The site considered here asks a binder to cover exposed nonpolar side chains while accommodating the acidic and basic residues beside them. It belongs to a polyhydroxyalkanoic acid system protein from the Bacteroidota/Chlorobiota group, and the binder is an antibody Fv. All structures and changes in binding come from computational prediction, with nothing measured at the bench.

Target sequence: MVPRTSSSNPTLRKTSPTMADIDITRSHSLGLDDGRAAVGRVADKLETELGVDAEWTGDTLQFSGQGADGHIEVEADAVHVAINLSAFLQPMRSRVQAEAEDYLDQSLQSQS

Starting design: VH: QITLKESGPTLVKPTQTLTLTCTVSGFSVTDYLLHWIRQPPGKALEWLGVISFDGGKRYNAAFMSRLTITKDNSKNQVVLTMNNMDPVDTATYYCARIHYDNFYFEYWGQGTLVTVSS VL: DIQMTQSPSSLSASVGDRVTITCKASQDISKYLAWYQQKPGKAPKLLIYDATTRHTGVPDRFSGSGYGTDFTFTISSLQPEDIATYFCQQGLTLLATFGQGTKLEIK

Predicted structure:
């Protein structure tokens, strides 16, 4: 058995800032404009679920709020998502990651 | 073994301030969110508020004007303070911890009945 | 706040009966619903979470179903020890909200 924190002990938000709580990378073939549209749909979900406000800075969507902060970087052939969760949402890290992955995959599949 | 136990007065007069202490063992208040939930006799559970492991707080808007949640990490305790008690605040008060990876309450204290009357 | 409406408010059934309790959410909560059992004078006990997943040690006769706004809790064969009040709770948000409860009695 690995002597890590037990599966019932959620990861604390520590002073080790080298990794986001949630870090997702996906490739796509939508190009930049359609990639930005797909990310916009993911961002709408994040705003609702995490209580954040989002703003574009170039091809990077920055978001912050009481629930979380982070960014989504859009490239012509890839998307990179980084999310840090507030203390109140740390217990939900795995749920947030799974939902973000699902929404991102759905959005990148869609040609809308 | 994970336990939570509420302690404090069981009878409070109207207008007085209620102070309840939740003492936990089997885990640290620095690692988990601790919630307060109450249940008036024969009625639904009401979520009161939560304190996070770093001391941040969230309160139910219906109670936030008179509710304070604090903690003492060295004693592994969380404290509920509710001002201006009224007979309608008569309830069993629970401290609780969520099931990991969600907002469901797996661990509860036994609860303490607080009666507010003259 | 997300309101949880539970029905019926009370229910009488015989040992061996199938018991069904429903819970409706005022908005879409996906699968994020829990069911609790509360016996007189005791704290609630988590039975089912994420609408369908039985918590550790919960007998197979307890089950849950539903998604979105409409959820159902079932006891497939009622036992004498199942006399209790049963509550639903939405687990979508940090601010938990609970159903009014269903008091289950044995005929």
């Amino acid at each position: 058995m690995v002597p890590r924190t037990s599966s019932s002990n959620p990861t604390l938000r520590k002073t080790s800032p080298t990794m986001a709580d949630i870090d997702i990378t996906r490739s796509h073939s939508l190009g930049l404009d359609d990639g930005r549209a797909a990310v916009g749909r993911v961002a709408d979900k994040l705003e609702t679920e995490l209580g954040v406000d989002a703003e574009w800075t170039g091809d990077t969507l920055q978001f912050s709020g009481q629930g979380a902060d982070g960014h989504i970087e859009v490239e012509a052939d890839a998307v990179h998502v980084a999310i840090n969760l507030s203390a109140f949402l740390q217990p939900m890290r795995s749920r947030v990651q799974a939902e973000a992955e699902d929404y991102l995959d759905q959005s990148l599949q869609s040609q809308s | 073994q994970i336990t939570l136990k509420e302690s404090g007065p069981t009878l409070v007069k109207p207008t007085q301030t209620l102070t309840l202490t939740c003492t936990v063992s089997g885990f640290s208040v620095t690692d988990y969110l601790l919630h307060w939930i109450r249940q008036p006799p024969g009625k639904a559970l009401e979520w009161l508020g939560v304190i996070s492991f770093d001391g941040g707080k969230r309160y139910n808007a219906a109670f936030m004007s008179r509710l304070t949640i604090t903690k003492d990490n060295s004693k592994n305790q969380v404290v509920l303070t509710m001002n201006n008690m009224d007979p309608v605040d008569t309830a069993t008060y629970y401290c609780a911890r969520i099931h990991y990876d969600n907002f469901y309450f797996e661990y509860w204290g036994q609860g303490t009945l607080v009666t507010v009357s003259s | 706040d997300i309101q949880m409406t539970q029905s019926p408010s009370s229910l009488s059934a015989s040992v061996g009966d199938r018991v069904t309790i429903t819970c409706k959410a005022s908005q879409d909560i996906s699968k994020y619903l829990a069911w609790y059992q509360q016996k007189p004078g005791k704290a609630p006990k988590l039975l089912i979470y994420d609408a369908t997943t039985r918590h550790t040690g919960v007998p197979d006769r307890f089950s849950g179903s539903g998604y979105g706004t409409d959820f159902t809790f079932t006891i497939s064969s009622l036992q004498p020890e199942d006399i209790a009040t049963y509550f639903c709770q939405q687990g979508l948000t940090l601010l938990a909200t609970f159903g009014q409860g269903t008091k289950l009695e044995i005929k």

Numbering is sequential along each chain. Binder residues are marked heavy or light, and unmarked residues belong to the target. At the start, heavy V50, S52 and R58 and light L94 surround target F88, while heavy L33 and I98 rest on target P91. Light Y32 hydrogen bonds to target E99, and the light CDR3 backbone to target R95. Each mutant is made from, and compared with, the best design so far, called the working design.

The first mutant, heavy L33F, enlarges the CDR1 leucine that rests on target P91. Computed binding goes down, and the leucine stays. No reliable binding mode is predicted, so contacts cannot explain the loss, although a rigid ring may be too bulky here.

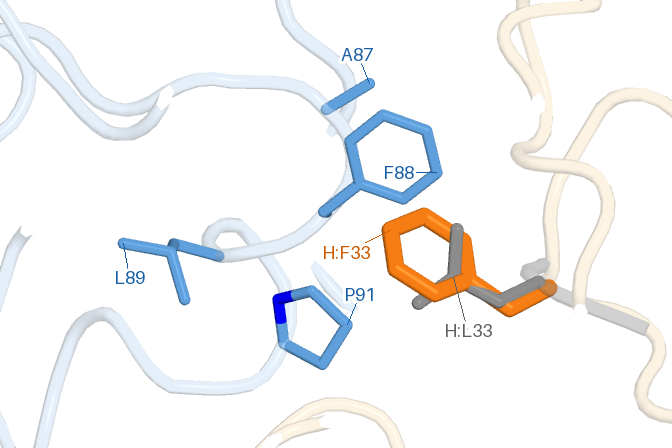
Heavy L33F is overlaid on the working design's pose near target A87, F88, L89 and P91, with the old side chain gray, the new one orange and target residues blue. Only one of the repeated predictions is pictured each time, with dashes for its possible hydrogen bonds; only those that persist from model to model count as bonds in the text.

Heavy G56K puts a long cationic side chain on a CDR2 glycine that only grazes target F88. Predicted binding is essentially unchanged, and the replacement is not kept. The lysine lies against F88, the pose shifts, and heavy D101 gains a hydrogen bond to target S94. Additional contacts thus need not improve a design.

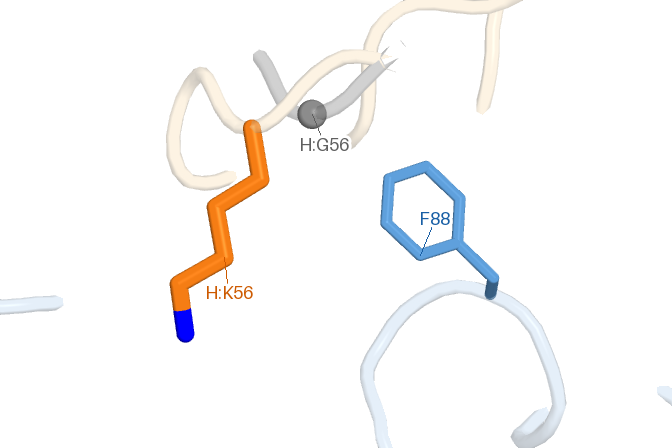
Heavy G56K is shown beside target F88.

In the same loop, heavy R58K exchanges the arginine lying against target F88 for another basic residue. Computed binding holds level, so the arginine remains. Lysine also contacts F88, suggesting that either aliphatic stem serves about equally well against the ring.

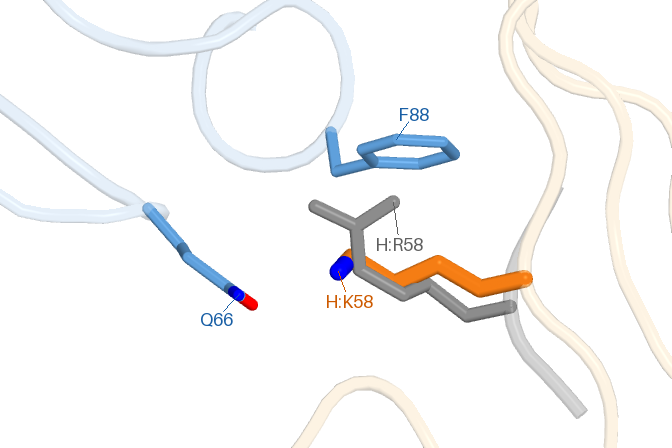
Heavy R58K is shown with target Q66 and F88.

Light G91A adds a methyl group to a CDR3 glycine whose backbone hydrogen bonds to target R95. The replacement is expected to help and enters the working design. The bond to R95 persists in a shifted pose, where heavy R58 gains a hydrogen bond to the backbone of target Q66. Alanine makes no new contact itself and may act by restricting the loop's flexibility.

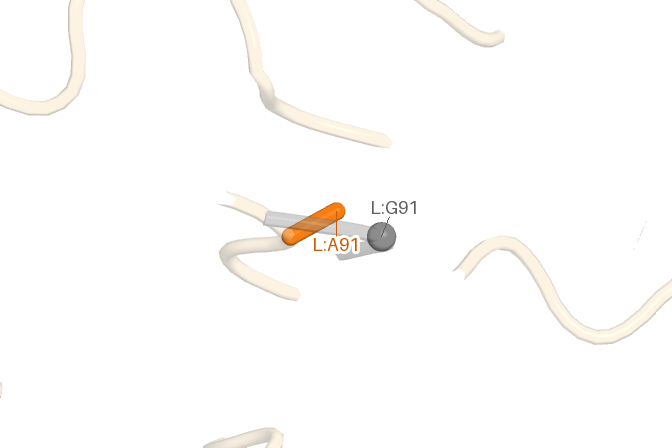
Light G91A is shown with no target residue near enough to be drawn.

The next mutant is heavy F53I + heavy R97V + light L92R. Heavy F53 in CDR2 and heavy R97 in CDR3 make only glancing contact with target A87 and P3, respectively. Light L92 in CDR3 lies against target E49, and its backbone hydrogen bonds to target R95. Computed binding drops sharply, and all three replacements are discarded. No dependable pose emerges, and the loss cannot be assigned to any one of them.

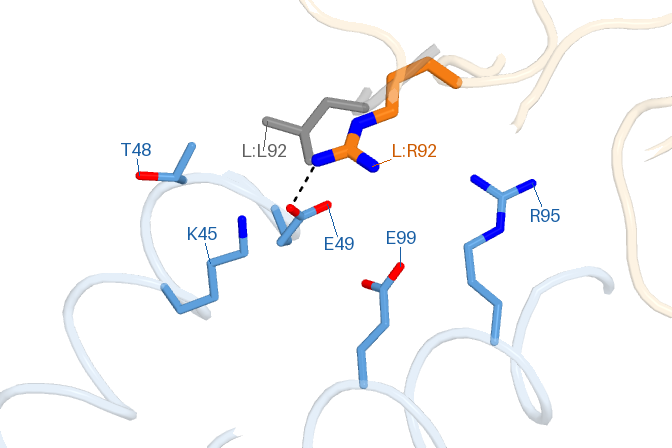
Light L92R is shown among target K45, T48, E49, R95 and E99.

Heavy R58F puts an aromatic ring in place of the arginine that now contacts target F88 and bonds to the Q66 backbone. Computed binding goes up, and this mutant becomes the working design. The phenylalanine lies against both Q66 and F88. The heavy K57 backbone gains a hydrogen bond to target Q66, heavy S52 reaches target A87, and light L94 reaches target L89. A flat, nonpolar side chain probably fits beside F88 better than a flexible cation, letting its neighbors settle closer.

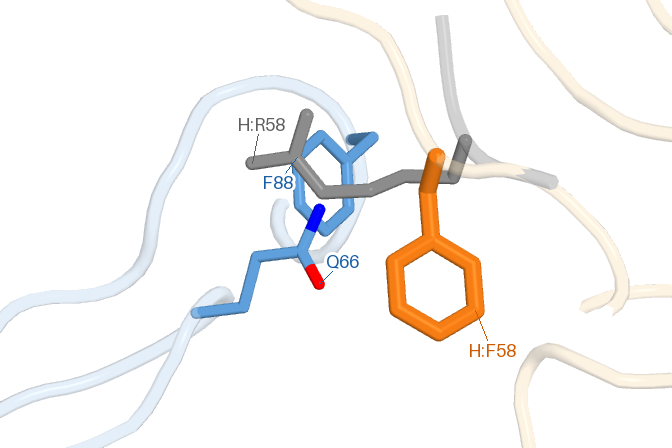
Heavy R58F is shown next to target Q66 and F88.

Heavy F103Y adds a hydroxyl to the CDR3 ring that covers target L89, P91 and M92. This is expected to hurt, and phenylalanine is retained. Tyrosine hydrogen bonds to the backbone of target F88 but gives up L89, and heavy N102 loses a hydrogen bond to target R95. The new bond apparently does not repay the cost of fitting a polar group into a nonpolar patch.

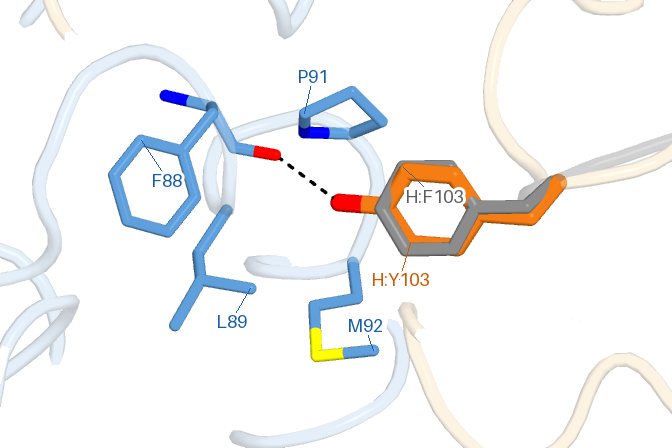
Heavy F103Y is shown with target F88, L89, P91 and M92.

Heavy K57H alters the CDR2 residue whose backbone hydrogen bonds to target Q66. The prediction shows no appreciable change, and lysine stays. Histidine makes the same bond, consistent with a contact that depends little on the side chain.

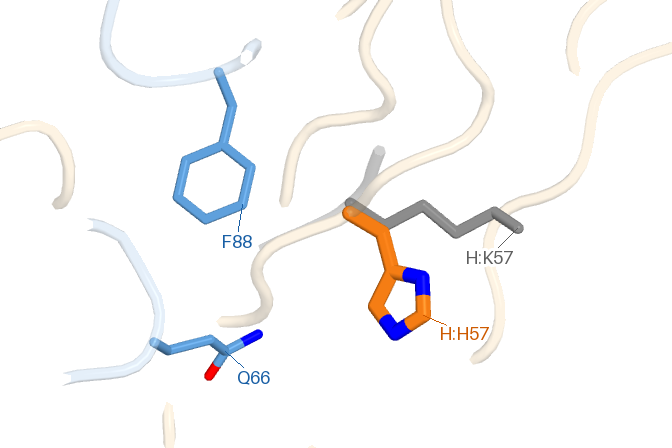
Heavy K57H is shown near target Q66 and F88.

Light T93N replaces a CDR3 threonine that just brushes target T48. The effect on computed binding is negligible, and the mutant is set aside. Asparagine contacts target E49 in a shifted pose, which seems to trade one marginal contact for another.

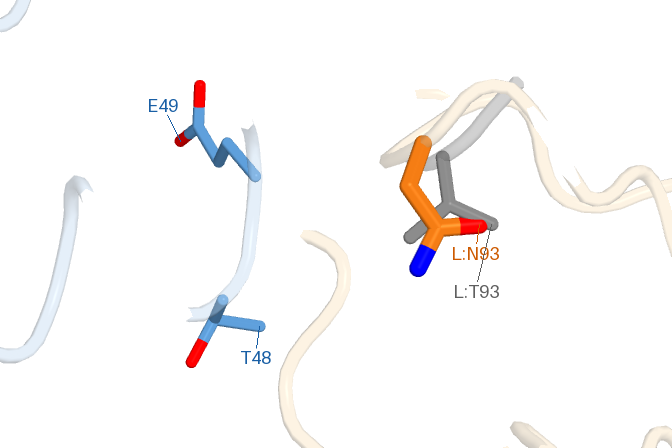
Light T93N is shown beside target T48 and E49.

Heavy F53V shrinks a CDR2 side chain that, in the current working design, lies against target L12, R13 and A87. Computed binding falls steeply, so phenylalanine is kept. Valine makes no lasting target contact, the pose moves, and heavy F103 loses target P91. A short, branched side chain probably cannot span the distance that the ring covers.

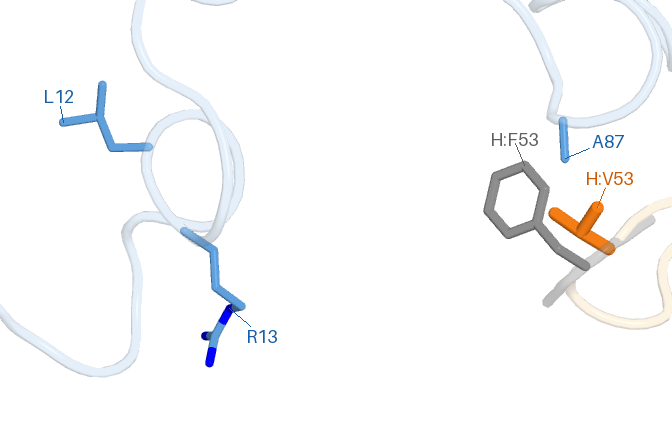
Heavy F53V is shown with target L12, R13 and A87.

Heavy S52A + heavy F53Y + heavy F58K changes three CDR2 residues together. The serine contacts target A87 and F88, the first phenylalanine target L12, R13 and A87, and the second target Q66 and F88. The combination is expected to hurt badly and is not carried forward. In the shifted pose, alanine retains only F88, tyrosine trades L12 and R13 for target M1, and lysine hydrogen bonds to Q66 while still touching F88. Heavy K57 loses its bond to target Q66, and light L94 leaves target L89. Both contacts arrived with heavy F58, so removing that ring may contribute, but the individual effects are not separated.

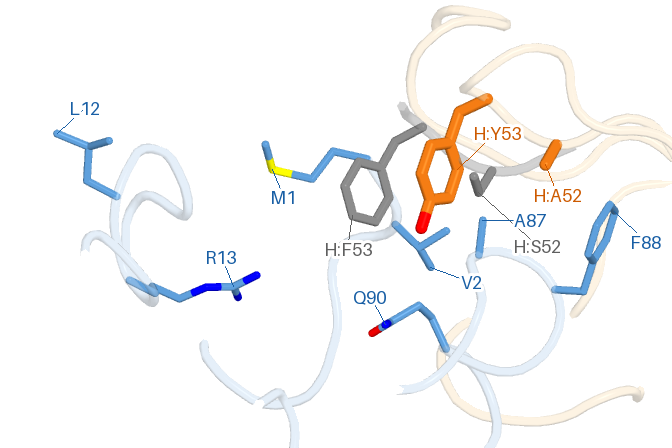
Heavy S52A + heavy F53Y is shown with target residues including M1, L12, R13, A87 and F88.

In heavy L33F + heavy D54N + heavy I98S, each heavy CDR receives a replacement. The leucine contacts target F88 and P91, the aspartate skims target A87, and the isoleucine rests on target P91. A large fall in computed binding follows, and the working design stands. With no reliable pose, the cause is uncertain. Heavy L33F was unfavorable alone in the starting design, and serine may additionally remove nonpolar cover from P91.

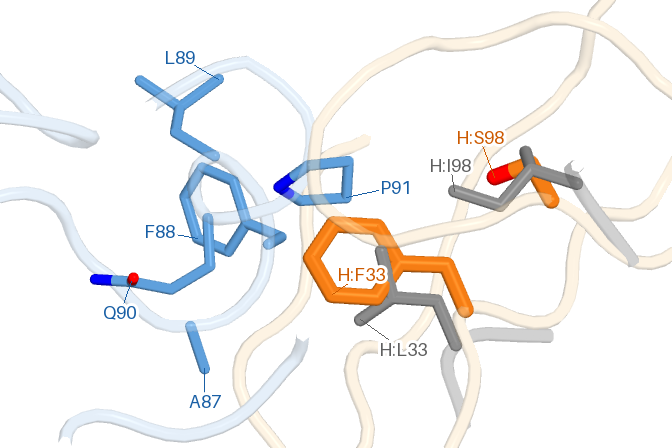
Heavy L33F + heavy I98S is overlaid on the working design's pose beside target A87 through P91.

Heavy F58E places a carboxylate where the ring meets target Q66 and F88. Computed binding goes down markedly, and the ring stays. Glutamate still touches F88 but not Q66, and the heavy K57 bond to Q66 disappears. Farther away, light Y32 and light L92 lose their packing against target E99 and E49, respectively. Together with the arginine and lysine results, this suggests that the position suits an aromatic surface better than a flexible side chain of either charge.

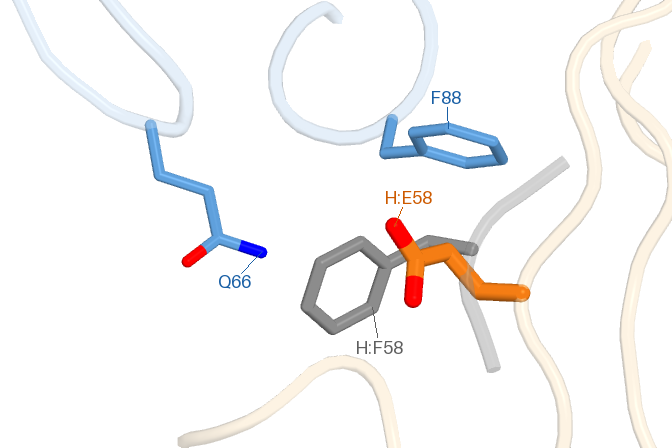
Heavy F58E is shown alongside target Q66 and F88.

Heavy L33Y introduces a phenol in place of the leucine lying against target F88 and P91. It is expected to hurt substantially and is rejected. Tyrosine keeps both contacts, touches target A87 and hydrogen bonds to its backbone, but the pose shifts and heavy F53 loses A87. As with phenylalanine at this position, the likely difficulty is bulk, here apparently displacing a neighbor.

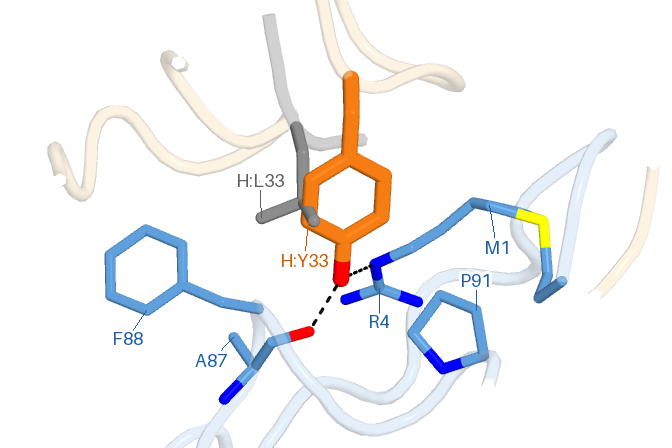
Heavy L33Y is shown with target M1, R4, A87, F88 and P91.

Light A91R puts a long basic side chain on the CDR3 residue whose backbone bonds to target R95. Computed binding is far lower, and alanine is retained. No trustworthy pose is available to explain this, though crowding and repulsion from R95 are both plausible.

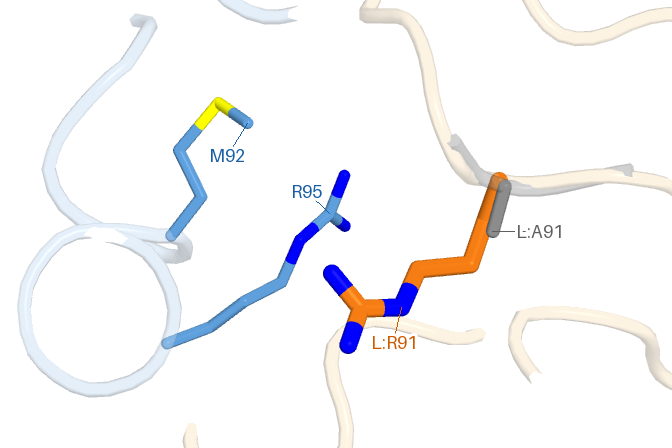
Light A91R is overlaid on the working design's pose near target M92 and R95.

Heavy G56E + light S30D + light K31E introduces three acidic residues. The heavy CDR2 glycine only grazes target F88, and neither light CDR1 residue has a persistent target contact. Computed binding goes up, and all three replacements join the working design. Heavy E56 lies against target F88 and hydrogen bonds to the backbone of target A87, while heavy S52 loses its F88 contact. Light D30 forms a salt bridge with target K45, despite sitting near the like charges of target E49 and E99. Light E31 remains without a stable partner. The new polar contacts may account for the gain, but no replacement is tested alone.

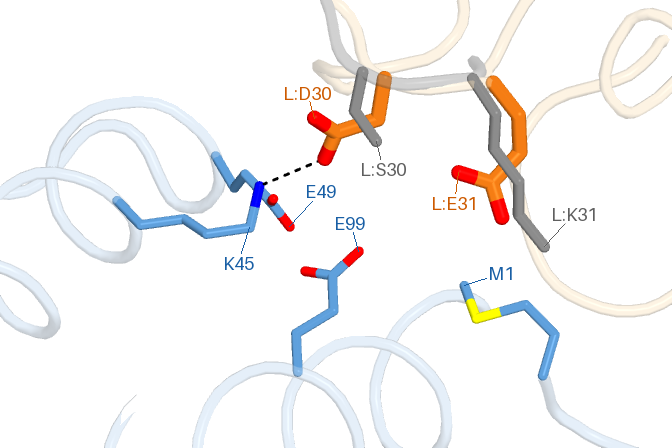
Light S30D + light K31E is shown with target M1, K45, E49 and E99.

The best design overall is therefore heavy G56E + heavy R58F + light S30D + light K31E + light G91A. Its computed binding is far above that of the start, and its interface is predicted with confidence.

Final design: VH: QITLKESGPTLVKPTQTLTLTCTVSGFSVTDYLLHWIRQPPGKALEWLGVISFDGEKFYNAAFMSRLTITKDNSKNQVVLTMNNMDPVDTATYYCARIHYDNFYFEYWGQGTLVTVSS VL: DIQMTQSPSSLSASVGDRVTITCKASQDIDEYLAWYQQKPGKAPKLLIYDATTRHTGVPDRFSGSGYGTDFTFTISSLQPEDIATYFCQQALTLLATFGQGTKLEIK

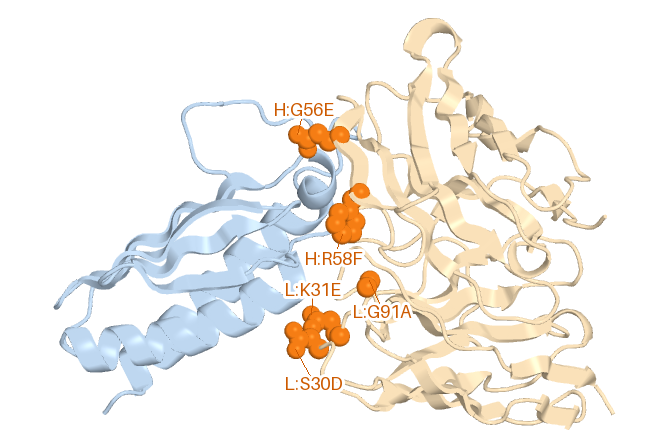
The whole final complex is shown with the target pale blue, the binder pale orange and the side chains that differ from the start as orange spheres.

The predictions favor a binder that fits closely around the largely nonpolar stretch from target A87 to M92. Phenylalanine is the preferred residue among those tried at three positions: heavy 58 against target Q66 and F88, heavy 53 against target L12, R13 and A87, and heavy 103 against target L89, P91 and M92. Aliphatic side chains at heavy L33, V50 and I98 and light L94 complete the cover, although only heavy L33 among these is tested alone.

Around this core, the favored design uses backbone hydrogen bonds, from heavy K57 to target Q66 and from light A91 and L92 to target R95. Heavy 57 tolerates histidine, whereas light 91 does best with alanine. At the rim, heavy D31 and light D30 pair with target R13 and K45, respectively, and light Y32 bonds to target E99. The acidic replacements at heavy 56 and light 30 and 31 are supported only as a set.

The predictions disfavor aromatic bulk at heavy 33, a short side chain at heavy 53, charge at heavy 58, a hydroxyl on the heavy 103 ring and arginine at light 91. As both single tyrosine mutants suggest, an extra hydrogen bond to this target is not expected to help when it disturbs the existing nonpolar packing.